Scientist: The target is a GAF domain-containing protein from Sphingomonas, possibly just one domain of it: MIRSGALTLFQRQAFTPILEVIRNELNSDAAGITIIYEESAFIIAASGFPVGRYNRSDSFCAHAILQSEELMIVPDLREDDRFSSHSTVDRRDGFRFYAGMQLLDDDRMPLGALWVIDKHPRDSLSNAEIACLRRVSQAVTAMMRRHAAVTVE

The starting design is a 93-residue minibinder: RRPYPYPSVAEAIYHAFLVPLRHGDAEAVEDALVIFAPYFRPEALRELRSFLRGVIGRGLDPDSPEFEAEAERLRRFLRENVAEDSEEARALQ

The predicted pose of the binder on its target:
């Protein structure tokens, strides 16, 4: 099955206002939900960043799903050898900070990430901000699962 | 910092509830309640939950004037009950 950007209209409409609140709560320039499948990274909903299909090799979230910890924090993307040459980072008005919380299915398999990015570096997130990302990632994953009409191919 | 696309946090939360409400999706309404619980005093959250369950239970046509009236009640409730500065308020608590 494909966990693609072929999100139902309902899911994109429901997730977008949630992401707007998250972007405000974490004081970030953008927030989104990315699903990783095969060689694609699908931003299925976002605030402050375009939705759509991206190459997995270009995705910060592709790295977030590979680590054992559910939360990946990159305090400054320009100082990280994995990301410093990325087109959204290596530019005058580029992104500096990334935080991604894994979206875990019932088997604790990471499907993708709920993420925020910012144009200013940040050392970390507060415990309240981490709790917010965790709470929302669990609820979003539950919503996606119940609307399992999402096409997987 | 990018401009917030809604006039307030309460307005964004209104839209987050409105979408599942228009679809009669009680489970998605409960998920939204979990997501936004920190923005409400416990009494307000209980009142909101009861209101939303009541609207769902009526099975209103989302294009009807009756649904529009309930959506407007929801908007007013959220304007009056959502913590305006939840990041700062939570940091001080």
């Amino acid at each position: 099955m494909i966990r693609s950007g072929a999100l139902t209209l309902f899911q994109r409409q429901a997730f977008t206002p949630i992401l707007e609140v998250i972007r405000n709560e974490l004081n970030s320039d953008a927030a989104g939900i990315t699903i990783i499948y095969e060689e694609s990274a699908f931003i299925i909903a976002a605030s402050g960043f375009p939705v759509g299909r991206y190459n997995r090799s270009d995705s910060f979230c592709a790295h977030a799903i590979l680590q054992s910890e559910e939360l990946m924090i990159v305090p400054d993307l320009r100082e990280d050898d994995r990301f410093s040459s990325h087109s959204t980072v290596d530019r005058r008005d580029g992104f500096r900070f990334y935080a991604g919380m894994q979206l875990l299915d019932d088997d604790r398999m990471p499907l993708g990430a709920l993420w925020v990015i910012d144009k200013h570096p940040r050392d970390s997130l507060s415990n309240a901000e981490i709790a917010c990302l965790r709470r929302v990632s669990q609820a979003v994953t539950a919503m996606m699962r119940r609307h399992a009409a999402v096409t997987v191919e | 910092r990018r401009p917030y696309p809604y006039p307030s946090v309460a307005e964004a939360i209104y839209h987050a509830f409105l979408v599942p409400l228009r679809h009669g999706d009680a489970e998605a309404v409960e998920d939204a309640l979990v997501i936004f619980a920190p923005y409400f005093r416990p009494e307000a959250l209980r009142e909101l939950r009861s209101f939303l369950r009541g609207v769902i239970g009526r099975g209103l046509d989302p294009d009807s004037p009756e649904f529009e009236a309930e959506a407007e009640r929801l908007r007013r409730f959220l304007r009056e009950n959502v913590a305006e500065d939840s990041e700062e308020a939570r940091a001080l608590q």

What does the site look like?

Colleague: It is mostly helical. The target's Phe10, Ala14 and Pro17 meet the binder's first helix, while Ile18, Val21, Val136, Ala139 and Met143 meet its second. Around this nonpolar surface lie the target's charged Glu20, Glu25, Arg135 and Arg146. All structures and outcomes here are computed predictions, plausible but unverified by measurement.

Scientist: With the starting design as the template, what does changing proline 3 to serine and histidine 23 to asparagine do?

Colleague: Predicted binding is greatly reduced. In the binder's opening loop, Ser3 makes a backbone hydrogen bond to target Arg23, which Pro3 only grazes, and binder Glu88 gains a salt bridge to target Arg135. In the first helix, however, Asn23 gives up most of the packing that His23 has against target Phe10. Losing that ring contact may outweigh the gains, though the two substitutions cannot be judged separately.

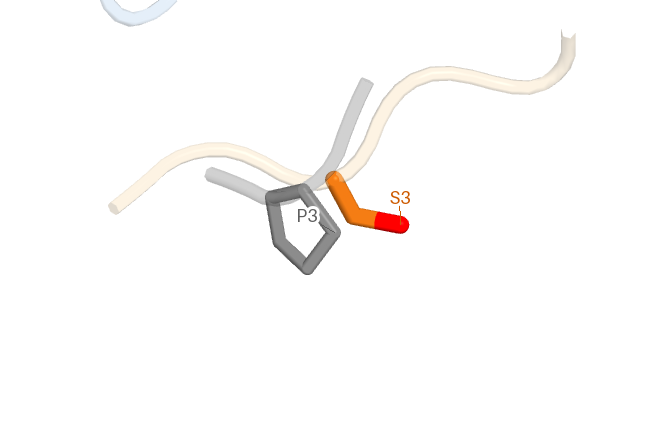
Proline 3 to serine, with the old side chain in gray and the new in orange; target residues, blue in close-ups, are too distant to appear here. These views use one predicted model apiece and draw its polar contacts as dashes; the text goes by what most predictions agree on, which may be fewer bonds.

Scientist: What about phenylalanine 36 to methionine, in the second helix?

Colleague: That is predicted to impair binding. Both side chains rest against target Ile18 and Val21, but the mutant loses the contact between binder Ala16 and target Pro17. A rigid ring may seat the helices on this patch better than a flexible chain does.

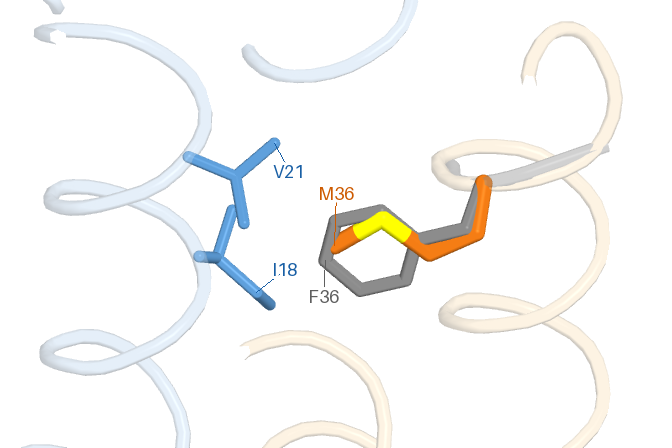
Phenylalanine 36 to methionine, with target Ile18 and Val21.

Scientist: And tyrosine 6 to methionine, in the opening loop?

Colleague: It is predicted to be deleterious. Tyr6 lies against target Glu20, whereas Met6 meets Arg23 and Asn24. Binder Pro7 now reaches Glu20, and binder Val9 reaches Asn24. The loop seems to settle differently, with new contacts that do not make up for the ring.

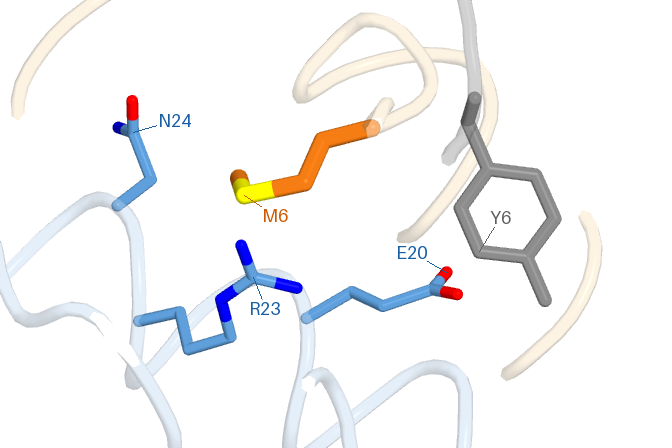
Tyrosine 6 to methionine, with the old binder overlaid on the new pose beside target Glu20, Arg23 and Asn24.

Scientist: How does a mutant with alanine 16 to glutamine and valine 34 to phenylalanine fare?

Colleague: Predicted binding is sharply reduced. In the template, Ala16 in the first helix touches target Pro17, and Val34 in the second touches target Arg135. The mutant cannot be placed reliably on the target. Both replacements are larger, so crowding is plausible, but either could be responsible.

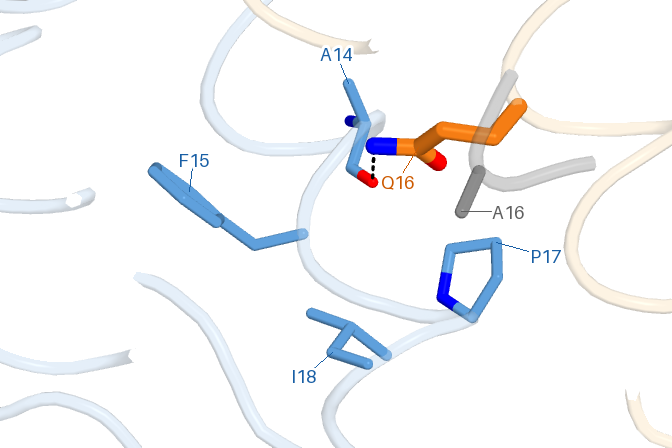
Alanine 16 to glutamine, with target Ala14, Phe15, Pro17 and Ile18.

Scientist: What happens with isoleucine 35 to histidine, in the second helix?

Colleague: It is predicted to impair binding severely. Ile35 nestles among target Ile18, Val136 and Ala139 and makes a backbone hydrogen bond to Arg135. With histidine, no dependable arrangement of the complex emerges. A flat, polar ring probably matches this hydrophobic patch poorly in both shape and chemistry.

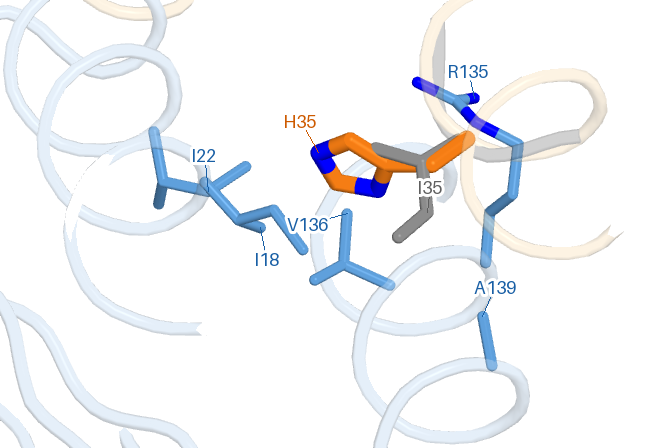
Isoleucine 35 to histidine, overlaid on the earlier pose among target Ile18, Ile22, Arg135, Val136 and Ala139.

Scientist: And histidine 15 to tryptophan, in the first helix?

Colleague: Predicted binding is reduced. Either ring leans on target Pro17, so the extra bulk finds no new partner. The mutant also gains a salt bridge from binder Glu88 to target Arg135, and the contacts leave the decline unexplained.

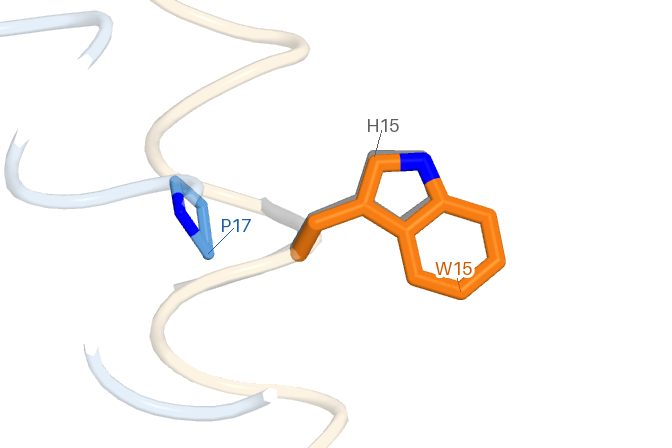
Histidine 15 to tryptophan, with target Pro17.

Scientist: What does valine 19 to threonine do, a turn further along?

Colleague: That is predicted to be strongly deleterious. Threonine has nearly the shape of valine and keeps the same target neighbors, Phe10, Gln13 and Ala14. But it swaps a methyl group for a hydroxyl, and the likely cost is taking that hydroxyl out of water without giving it a hydrogen bond to the target.

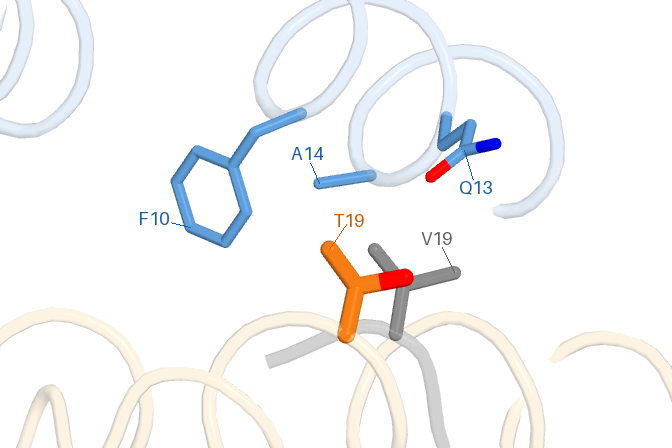
Valine 19 to threonine, with target Phe10, Gln13 and Ala14.

Scientist: How about alanine 16 to valine?

Colleague: It is predicted to impair binding. Val16 keeps the contact with target Pro17 and adds Ile18. Binder Arg1 also gains salt bridges to target Asp29 and Asp118 and a hydrogen bond to the backbone of Asn27. These gains do not explain the result. Space may be tight at position 16, and valine generally suits a helix less well than alanine.

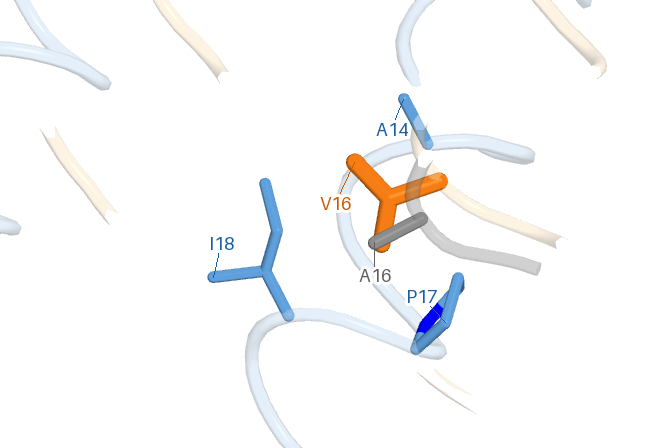
Alanine 16 to valine, with target Ala14, Pro17 and Ile18.

Scientist: And tyrosine 39 to arginine, in the second helix?

Colleague: Predicted binding is improved. Tyr39 touches target Val21 and hydrogen-bonds to Glu25, while Arg39 trades those contacts for a salt bridge with Glu25. A positive charge probably suits this acidic edge better than a neutral hydroxyl. Elsewhere, binder Arg1 pairs with target Asp29, and binder Arg90 meets target Ala128. This mutant becomes the template.

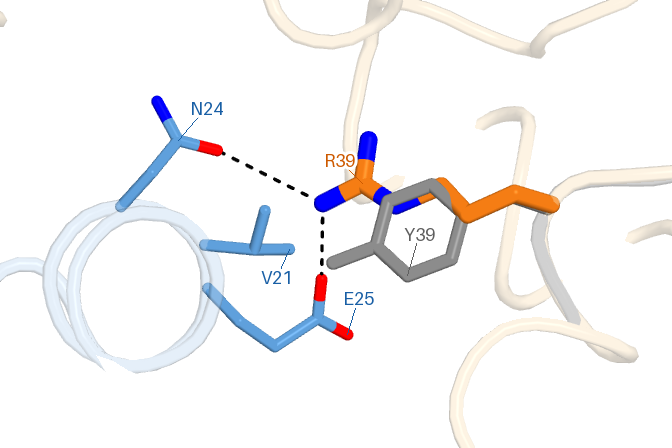
Tyrosine 39 to arginine, with target Val21, Asn24 and Glu25.

Scientist: On that template, what comes of tyrosine 6 to methionine with proline 38 to glutamine?

Colleague: The pair is predicted to be highly deleterious. In the template, Tyr6 covers target Pro17 and Glu20, and Pro38 in the second helix lies against target Arg135. The mutant's position is too uncertain to assign contacts. Met6 is unfavorable alone in the starting design, so it may contribute, but the share due to Gln38 is unknown.

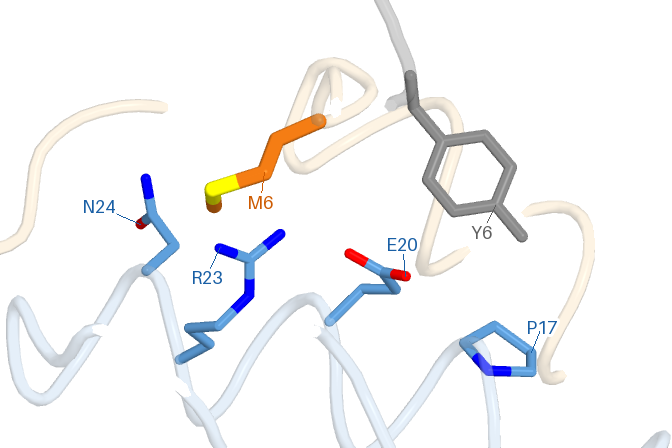
Tyrosine 6 to methionine, overlaid on the earlier pose beside target Pro17, Glu20, Arg23 and Asn24.

Scientist: What about aspartate 31 to phenylalanine, in the second helix?

Colleague: Predicted binding is greatly reduced. Asp31 touches target Met143 and forms a salt bridge with Arg146. Phe31 spreads over Ala139, Ala142 and Met143 but cannot keep that bridge, and the one between binder Arg1 and target Asp29 also disappears. Charge pairing appears to be worth more here than added hydrophobic contact.

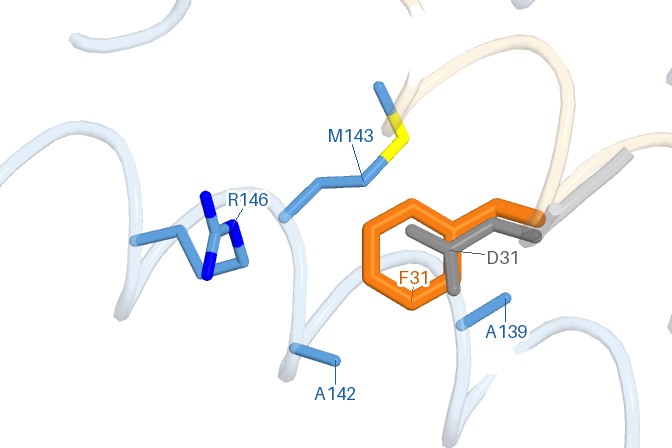
Aspartate 31 to phenylalanine, with target Ala139, Ala142, Met143 and Arg146.

Scientist: And arginine 2 to asparagine together with serine 86 to proline?

Colleague: That combination is predicted to be beneficial. In the opening loop, Arg2 only brushes target Arg23 and Gly48, whereas Asn2 hydrogen-bonds to the backbone of Asp29 and Gly48. In the fifth helix, Pro86 sits against target Glu25, which Ser86 scarcely reaches in this template. Binder Val9 gains contact with target Asn24, while binder Arg90 leaves target Ala128. The short amide and the compact ring may each fit more closely, but neither can be credited alone. Both join Arg39 in the template.

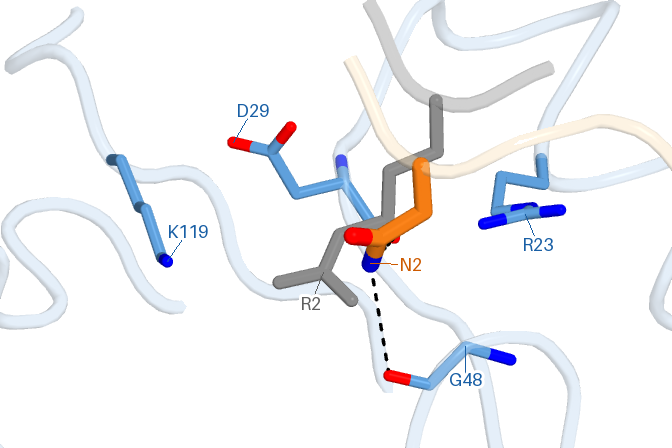
Arginine 2 to asparagine, with target Arg23, Asp29, Gly48 and Lys119.

Scientist: What do valine 9 to alanine and phenylalanine 36 to leucine do together?

Colleague: They are predicted to impair binding severely. Val9, in the first helix, contacts target Val21 and Asn24, and Phe36 contacts target Ile18 and Val21. The mutant has no trustworthy bound structure. Shrinking both side chains may leave the surface around Val21 poorly covered, though one substitution could dominate.

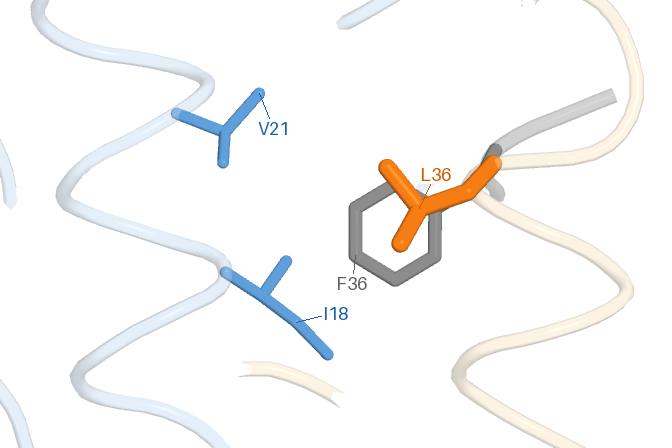
Phenylalanine 36 to leucine, with target Ile18 and Val21.

Scientist: How does tyrosine 4 to leucine fare, in the opening loop?

Colleague: Predicted binding is essentially unchanged. Leu4 keeps the tyrosine's contact with target Glu20 and adds Asn24, which suggests that this position does not require an aromatic ring. The template keeps Tyr4.

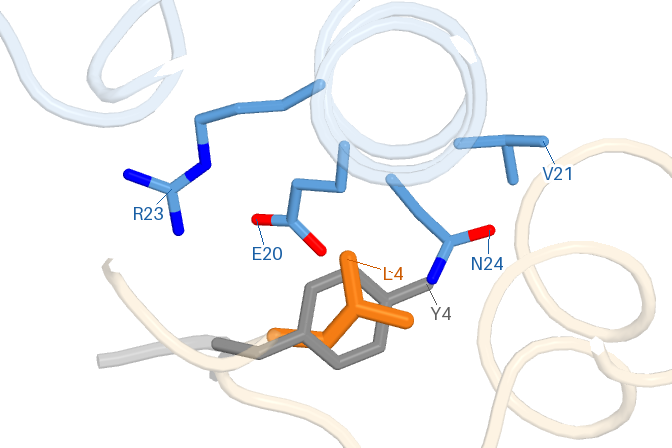
Tyrosine 4 to leucine, with target Glu20, Val21, Arg23 and Asn24.

Scientist: And its neighbor, proline 5 to leucine?

Colleague: It is predicted to improve binding greatly. Pro5 simply rests against target Glu20, while Leu5 makes a backbone hydrogen bond to it. Binder Tyr6 gains such a bond too, and binder Tyr4 now lies against target Arg23. In exchange, hydrogen bonds from binder Asn2 to target Asp29 and from binder Pro3 to target Arg23 are lost. Proline lacks a backbone NH and restricts the chain, so replacing it probably lets the loop offer its backbone to Glu20. The benefit may owe more to removing proline than to adding leucine. The substitution is kept.

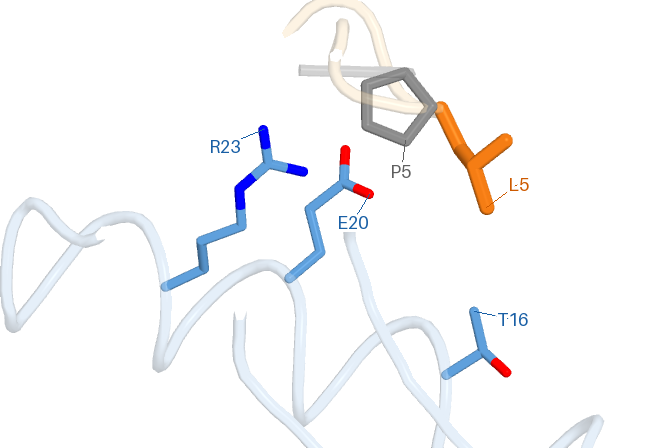
Proline 5 to leucine, with target Thr16, Glu20 and Arg23.

Scientist: Which design comes out best overall?

Colleague: The one combining arginine 2 to asparagine, proline 5 to leucine, tyrosine 39 to arginine and serine 86 to proline. Its predicted binding is greatly improved over the start, and its interface is modelled with confidence. Its sequence is: RNPYLYPSVAEAIYHAFLVPLRHGDAEAVEDALVIFAPRFRPEALRELRSFLRGVIGRGLDPDSPEFEAEAERLRRFLRENVAEDPEEARALQ

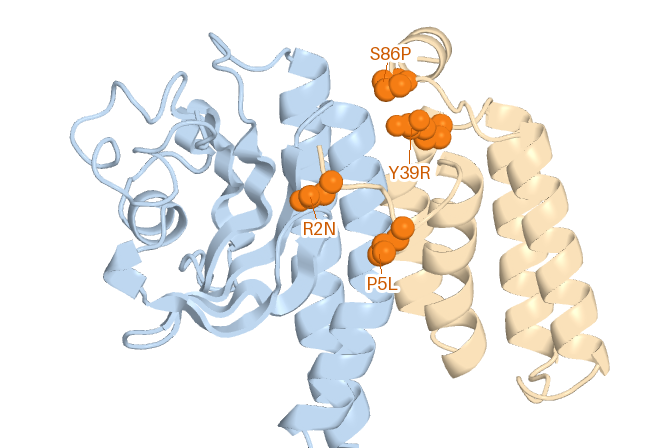
The whole final complex, with the target in pale blue, the binder in pale orange and the side chains that differ from the start as orange spheres.

Scientist: So what does this target want from a binder?

Colleague: At the center, the predictions favor closely fitted nonpolar side chains: binder Val19 against target Phe10 and Ala14, a small Ala16 against Pro17, Ile35 among Ile18, Val136 and Ala139, and an aromatic Phe36 over Ile18 and Val21. At the edges they favor complementary charges, with binder Asp31 facing target Arg146 and binder Arg39 facing target Glu25. The opening loop does best with Tyr6 retained and a backbone free to hydrogen-bond to target Glu20, while position 4 accepts tyrosine or leucine. Binder Asn2 and Pro86 are supported only as a pair.

In the binder, the predictions argue against polar groups at 19 or 35, extra bulk at 15 or 16, methionine at 6 or 36, proline at 5, and trading the charge at 31 for a hydrophobic ring. They favor matching each patch in size and polarity over simply adding contacts.